# A minibinder at the surface of Replication factor A protein 3

The starting design was a helical minibinder of 75 residues, set against Replication factor A protein 3 from the Closterium peracerosum-strigosum-littorale complex.

Target sequence: MDLSDPSPMVNGEQMRRFVGRKIRTVLRVVRVDPGVITAQTCDNATVTVRAVARSPWDDSQFVEVIGVPENDTTIREESSTAFGNNFDQGNYNQLCTLVHGEFHSLFLPS

Starting binder sequence: MSEEEKKVVKERLEAIENLFKNLPDPERKVQALLDLMLDLMKEGASLEEAAEEVFERALEIMMEEYSEVSEDGVQ

Here is the predicted structure of the unmutated complex.
């Protein structure tokens, strides 16, 4: 059984409004340390992820994390998915901006 | 991305919202389409390309809903 609650898709600025609530976001991996990932959001904020495992963080430049922000800059990972090395974070940021701006009622369930 | 591309993306997302607002469980349907959009972007699709494919999927979902209602919803 592989059910998850819907998770709002956010950029770094938007994430500030979701501290304590599950979100998803695609991060660019900068550095992998044991249990701690340093990464950048699609709007170029630096964040720290408290990771569950080294994979996929250690072999993918872009990783989607689903997790809970503990503050403006730290996310506790619940799960993660490799997005490969060629993902366009600029396009991702534009999608985040559109979703939060014009389509809040259906795209961002509360 | 250009102003024209941004307008197309906005139009497709707006159309999806309008299409789904009268269907059962519209919020989950929209979340499924966002998942598809991200999968396409992960494979290299532009935002415009992903939005157009996601809109086509939204039409398919609507057609399936109407087809099921026609067969099961008589009376």
């Amino acid at each position: 059984m592989d059910l998850s609650d819907p998770s709002p898709m956010v950029n770094g600025e938007q994430m500030r409004r979701f501290v304590g609530r599950k979100i998803r976001t695609v991060l660019r991996v900068v550095r992998v340390d044991p249990g701690v990932i340093t990464a950048q959001t699609c709007d170029n904020a630096t964040v720290t992820v408290r990771a569950v495992a080294r994979s996929p963080w250690d072999d993918s430049q872009f990783v989607e994390v689903i997790g809970v922000p503990e503050n403006d800059t730290t996310i506790r990972e619940e799960s993660s998915t490799a997005f490969g090395n060629n993902f366009d974070q600029g396009n991702y940021n534009q999608l985040c901006t559109l979703v939060h701006g014009e389509f809040h009622s259906l795209f961002l369930p509360s | 991305m250009s102003e024209e591309e941004k307008k197309v993306v906005k139009e497709r997302l707006e159309a999806i919202e309008n299409l789904f607002k009268n269907l059962p469980d519209p919020e989950r349907k929209v979340q499924a389409l966002l998942d598809l959009m991200l999968d396409l972007m992960k494979e290299g699709a532009s935002l415009e390309e992903a939005a157009e494919e996601v809109f086509e999927r939204a039409l398919e979902i609507m057609m399936e809903e109407y087809s099921e209602v026609s067969e099961d919803g008589v009376q």

All structures and binding effects described here came from computational prediction, not from experiments.

The binder's first helix lay along target residues Leu98, Glu102, Phe103 and Leu106. Its second helix crossed a largely hydrophobic target surface that included Met9, Tyr92, Leu95 and Phe107, and formed a salt bridge to the target's Arg24. From the third helix, binder Leu47 also reached Leu95. Each candidate was made by mutating the best design so far and was compared with it.

## The N-terminus and the second helix

The candidate M1D/P26L scored about the same as the starting design, which was retained. Binder Met1 had rested against target Gln94, whereas aspartate found no lasting partner. In the second helix, Leu26 only grazed target Leu106, on which the proline had sat. Small gains and a loss elsewhere accompanied these changes, and neither original contact appeared essential.

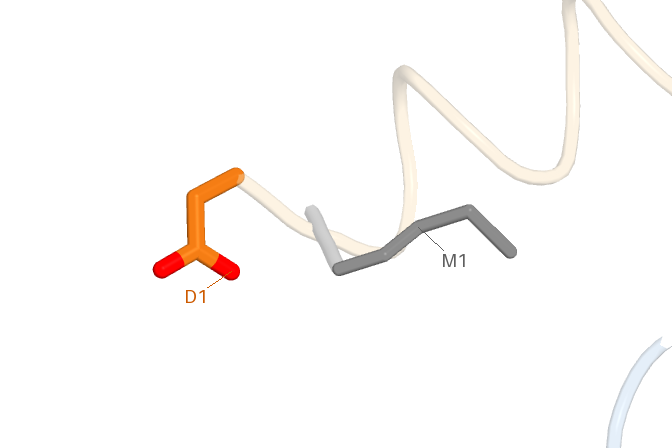
M1D with the old binder laid onto the new pose, the old side chain gray and the new one orange; target residues, blue in close-ups, are too distant to be drawn here. Only one of the repeated predictions is pictured each time, with dashes for its possible hydrogen bonds; the description keeps to bonds found in a majority of the models.

With E14F/L38E, predicted affinity was lower. Binder Glu14, in the first helix, had lain against target Phe103, and Leu38, in the second, against target Met9 and Tyr92. The candidate could not be placed reliably, so its contacts were unknown. Burying a charge among hydrophobic groups was a plausible cost, though the two mutations could not be separated.

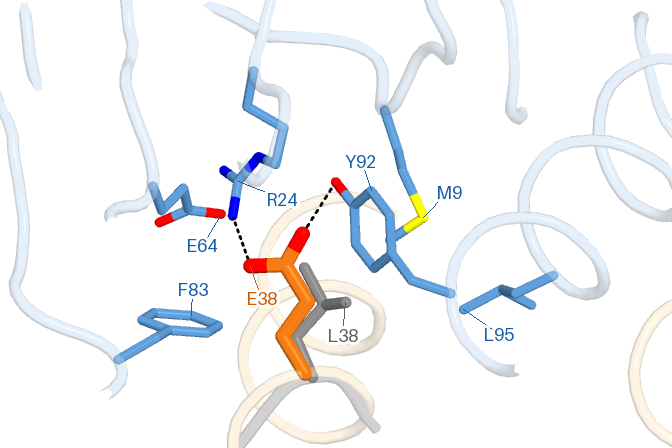
L38E with target Met9, Arg24, Glu64, Phe83, Tyr92 and Leu95.

L34F/L38F scored far below the starting design. In the second helix, Leu34 had met target Phe107, one turn from the contacts of Leu38 with Met9 and Tyr92. No dependable binding arrangement emerged with the phenylalanines. Two rigid rings may have needed more room than this surface offered.

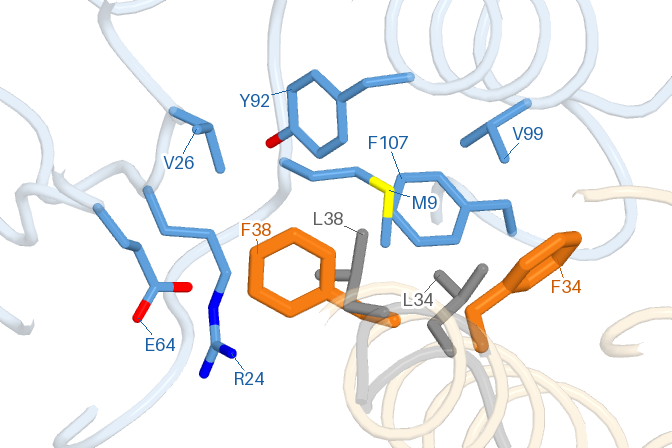
L38F and L34F with target Met9, Arg24, Val26, Glu64, Tyr92, Val99 and Phe107.

## Along the first helix

E17D strengthened the modelled interaction and became the best design so far. Binder Glu17 had hydrogen-bonded to target Ser105 and leaned on Leu106. Aspartate, one methylene shorter with the same charge, kept only the Leu106 contact. Elsewhere, binder Lys10 gained target Phe103, while binder Val9 and Met41 left Leu98 and Phe87, respectively. These exchanges did not clearly explain the gain.

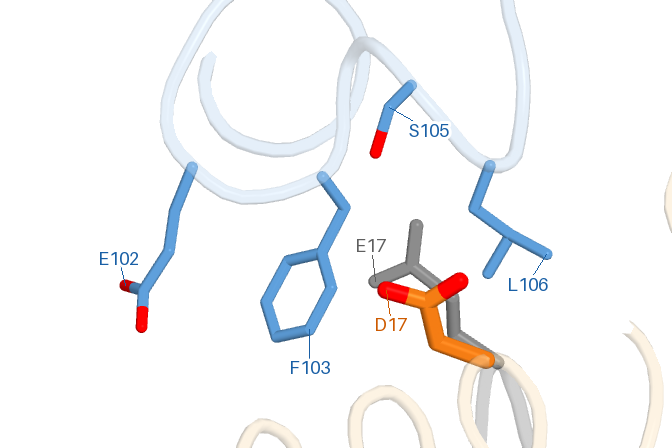
E17D with target Glu102, Phe103, Ser105 and Leu106.

Adding E14D/I16V left predicted affinity essentially unchanged, and the pair was not kept. Binder Asp14 lay against target Phe103 as the glutamate had, and Val16 skimmed target Leu106 as lightly as the isoleucine. Both side chains lost a carbon but retained their chemical character and their partners.

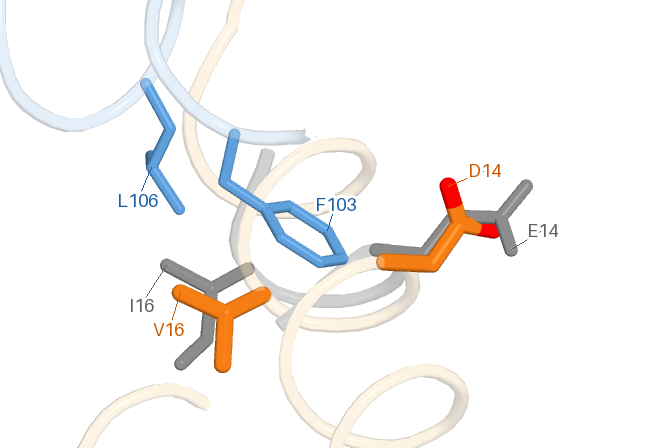
E14D and I16V with target Phe103 and Leu106.

The modelled interaction got weaker with K10E/F20Y. Binder Lys10 had touched target Leu98 and Phe103 while forming a salt bridge with Glu102. Glutamate preserved the nonpolar contacts but set one negative charge beside another. Since neither phenylalanine nor tyrosine at binder position 20 engaged the target consistently, the charge reversal was the likelier cause.

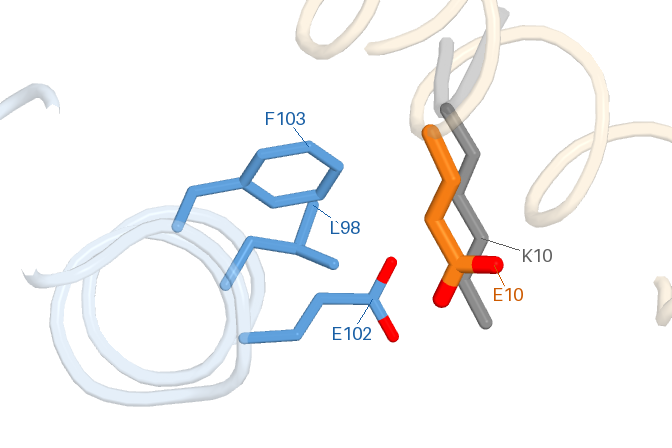
K10E with target Leu98, Glu102 and Phe103.

## The hydrophobic centre and the target's Arg24

L38Y/L47H scored far below the best design so far. The mutations replaced binder Leu38, next to target Met9 and Tyr92, and third-helix Leu47, next to target Gln94 and Leu95. The resulting placement was too uncertain to interpret. Both new rings were more polar and differently shaped than leucine, and either could have disturbed the fit.

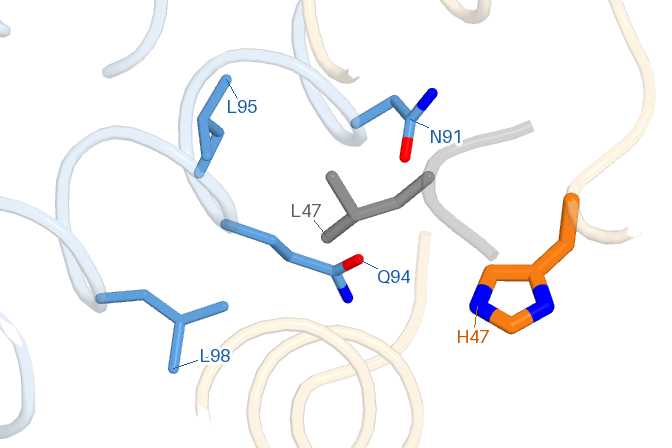
L47H, with the candidate laid onto the earlier design's pose, beside target Asn91, Gln94, Leu95 and Leu98.

Predicted affinity fell with D35I. In the second helix, Asp35 had supplied the salt bridge to target Arg24, and isoleucine formed no persistent contact in its place. As a single mutation, this suggested that the charge pair was useful and that a hydrophobic side chain had little to gain there.

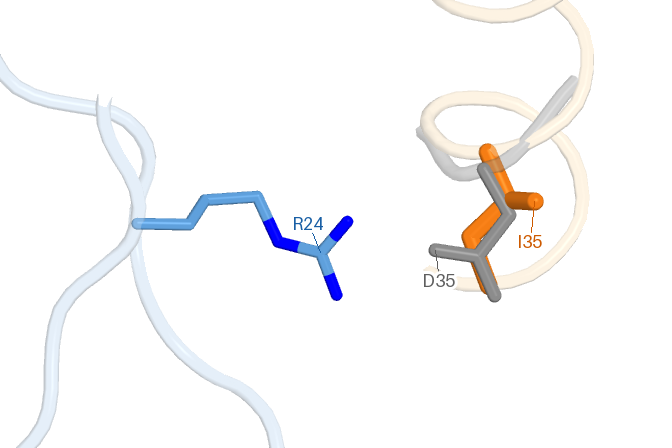
D35I with target Arg24.

Q31D, one helical turn away, also scored below the best design so far. Binder Gln31 had only brushed target Arg24, whereas aspartate formed a salt bridge with it, so the contacts did not account for the loss. One possibility was that a second carboxylate near binder Asp35 cost more in repulsion and lost hydration than the bridge returned.

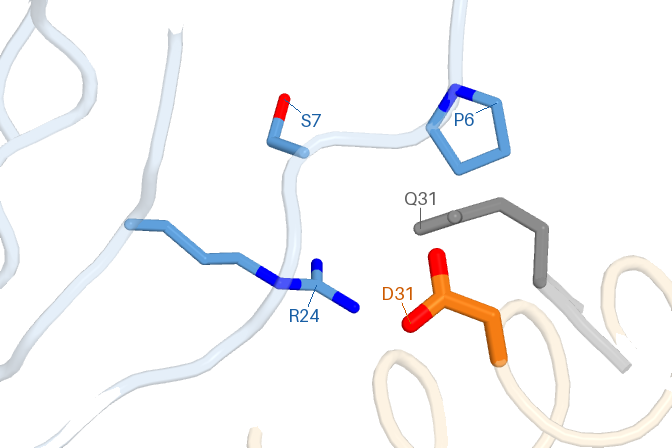
Q31D with target Pro6, Ser7 and Arg24.

L38I raised predicted affinity and was carried forward alongside E17D. Binder Ile38 retained the leucine's contacts with target Met9 and Tyr92 and added Arg24 and Phe83. Isoleucine has the same size as leucine but branches closer to the backbone. The gain therefore probably reflected shape, with the same nonpolar bulk better distributed against the target.

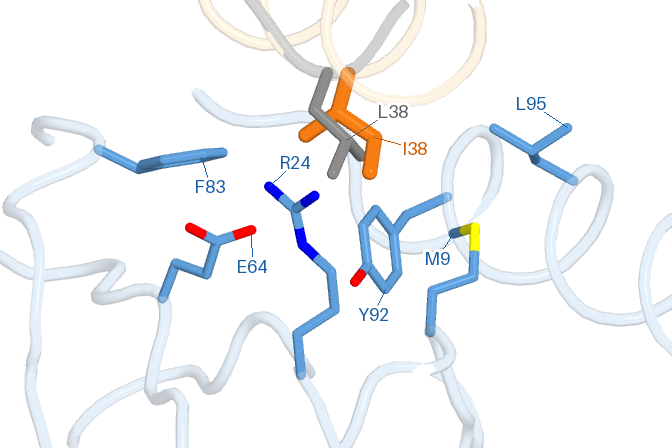
L38I with target Met9, Arg24, Glu64, Phe83, Tyr92 and Leu95.

## Around the target's Asn91 and Phe83

On the E17D/L38I background, L47V weakened the modelled interaction. Binder Leu47 had reached target Gln94 and Leu95, but the shorter valine met Asn91 instead. Binder Leu13 also lost target Leu98, although Lys10 fitted more closely against target Glu102. The third helix seemed to need leucine's reach to cover this part of the target helix.

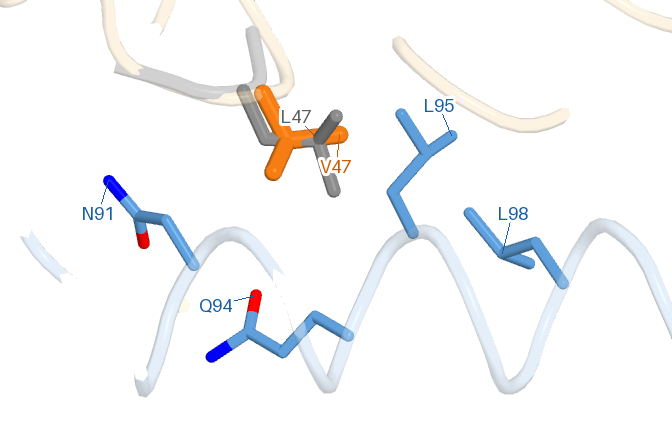
L47V with target Asn91, Gln94, Leu95 and Leu98.

For M1Y/M41L, predicted affinity was much lower. At the binder's N-terminus, tyrosine kept the contact with target Gln94. In the second helix, Met41 had touched both Asn91 and Tyr92 of the target, while leucine held only Asn91. Methionine's long, flexible chain may have been needed to reach the aromatic ring, though a contribution from M1Y could not be excluded.

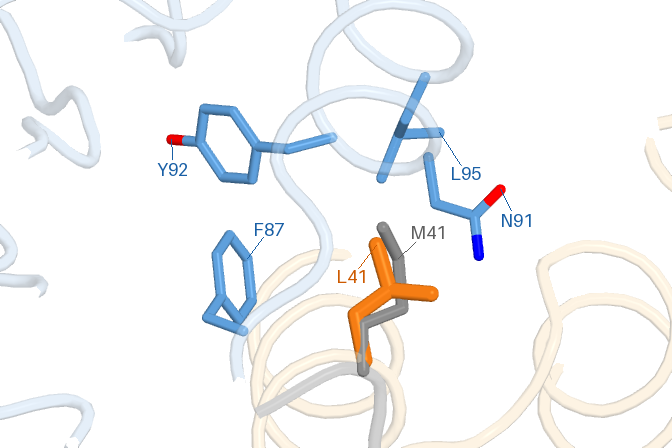
M41L with target Phe87, Asn91, Tyr92 and Leu95.

Q31R/K42R scored level with the best design so far and was not adopted. Binder position 31 exchanged a glancing contact with target Arg24 for equally light ones with Ser4, Asp5 and Pro6. Farther along the second helix, Arg42 lay against target Phe83 as lysine had, consistent with either long, positive side chain serving there.

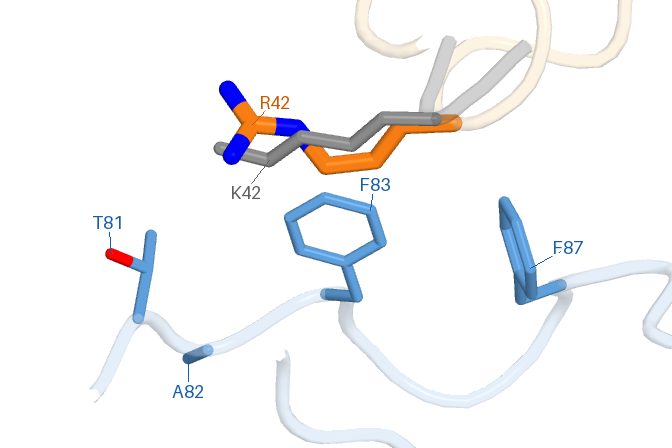
K42R with target Thr81, Ala82, Phe83 and Phe87.

The combination Q31R/I38M gave a weaker modelled interaction. Binder Arg31 had no stable partner, and Met38 kept target Met9, Phe83 and Tyr92 but not Arg24. The salt bridge from binder Asp35 to Arg24 also disappeared, as did the contact of binder Met41 with Tyr92. Because Q31R had been tolerated in the previous pair, the loss of isoleucine's branched shape was the more probable cause.

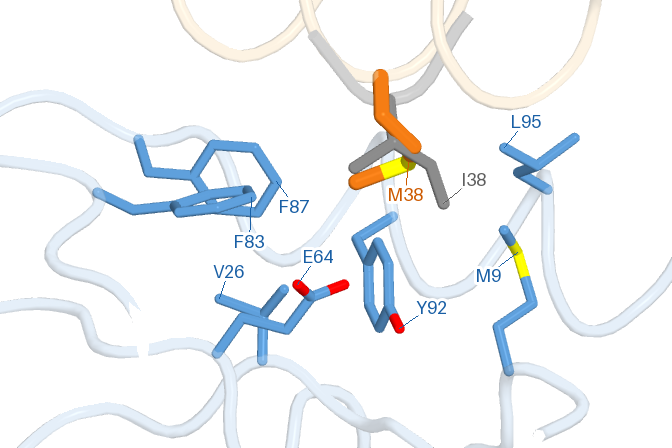
I38M with target Met9, Val26, Glu64, Phe83, Phe87, Tyr92 and Leu95.

## Between the target's Met9 and Phe107

L34F on its own scored far below the best design so far. Binder Leu34 had sat against target Met9 and Phe107, and phenylalanine kept both while adding Val99. Binder Ile38 lost target Arg24, however, and even relief of the like-charge approach between binder Glu14 and target Glu102 did not compensate. The larger ring probably crowded the site despite touching more of it.

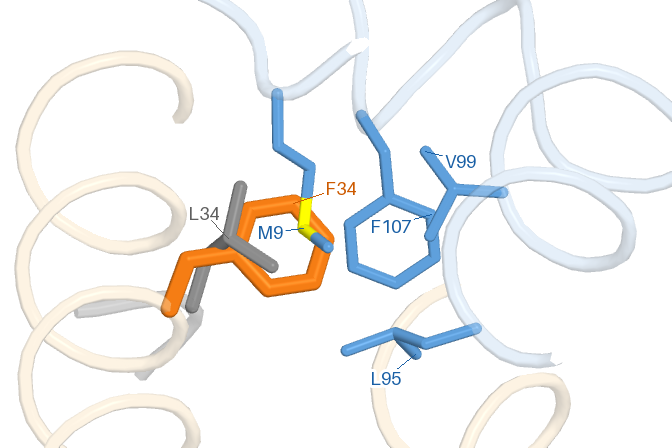
L34F with target Met9, Leu95, Val99 and Phe107.

Predicted affinity dropped sharply with E14A/L34M. Binder Ala14 removed the negative charge near target Glu102 but scarcely reached Phe103. Met34 kept the leucine's partners, target Met9 and Phe107, while binder Glu27 lost target Pro109. These modest changes did not explain so large a loss. A requirement for leucine's shape would fit the L34F result, but E14A may have contributed.

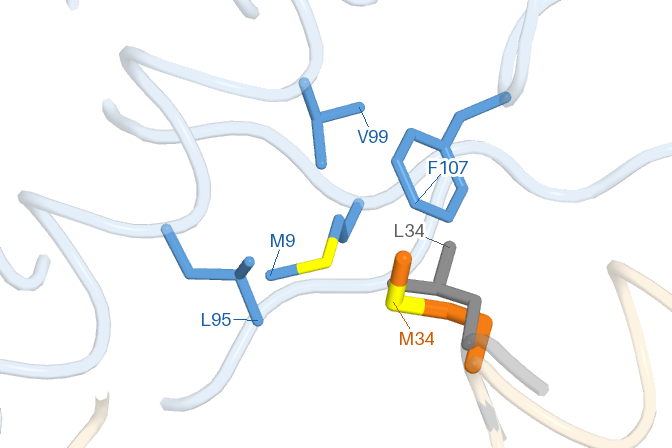
L34M with target Met9, Leu95, Val99 and Phe107.

## The edges near the target's Leu98 and Pro6

K6L/Q31R scored above the best design so far and replaced it. In the first helix, Lys6 had made no sustained contact, whereas leucine settled against target Leu98, and nearby binder Lys10 fitted more closely against target Glu102. Binder position 31 merely shifted its faint contact from target Arg24 to Pro6. The added hydrophobic contact was the likelier source of the gain, although K6L was never tested alone.

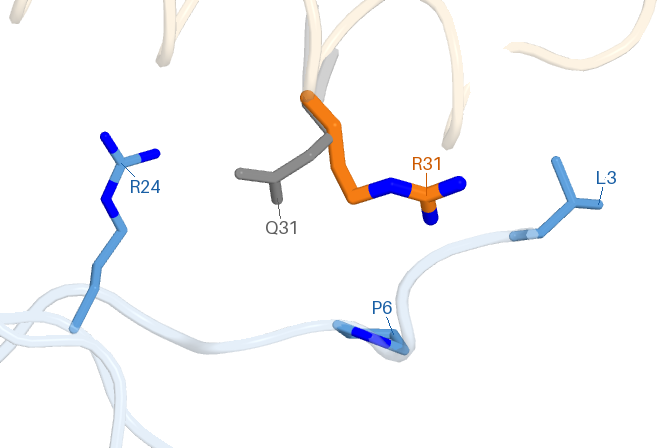
Q31R with target Leu3, Pro6 and Arg24.

## The whole interface

The best design overall carried K6L/E17D/Q31R/L38I. Its predicted affinity was far higher than that of the starting design, and its interface was modelled with confidence.

Final binder sequence: MSEEELKVVKERLEAIDNLFKNLPDPERKVRALLDLMIDLMKEGASLEEAAEEVFERALEIMMEEYSEVSEDGVQ

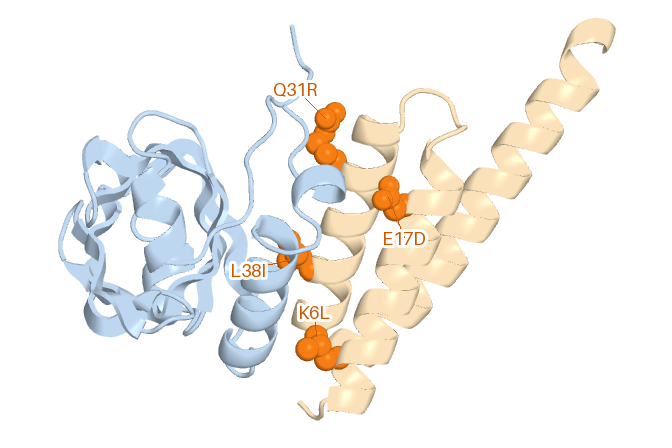
The final complex, with the target pale blue, the binder pale orange and the side chains that differ from the start as orange spheres.

The predictions favored a closely fitted, nonaromatic hydrophobic centre on the binder. Leu34 met target Met9, Leu95 and Phe107, while Ile38 met Met9, Phe83 and Tyr92. Binder Met41 reached target Asn91, Tyr92 and Leu95, and Leu47 covered Gln94 and Leu95. Backbone hydrogen bonds joined binder Ala45 and Leu47 to target Asn91, and binder Leu13 and Val30, never varied, lay against target Phe107.

Around that centre, the predictions favored a positive side chain at binder position 10 for target Glu102, a negative one at 35 for target Arg24, and aspartate over glutamate at 17. Leucine at 6 probably helped by extending the hydrophobic surface over target Leu98, while position 42 appeared to accept lysine or arginine.

The clearest changes to avoid, each tested alone, were phenylalanine at 34, valine at 47, isoleucine at 35 and aspartate at 31. Paired mutations also argued, less directly, against a negative charge at 10, methionine at 34, leucine at 41, histidine at 47, and glutamate, methionine or aromatic rings at 38. Matching side-chain shape and preserving the existing salt bridges appeared to matter more for predicted affinity than adding bulk or another charge pair.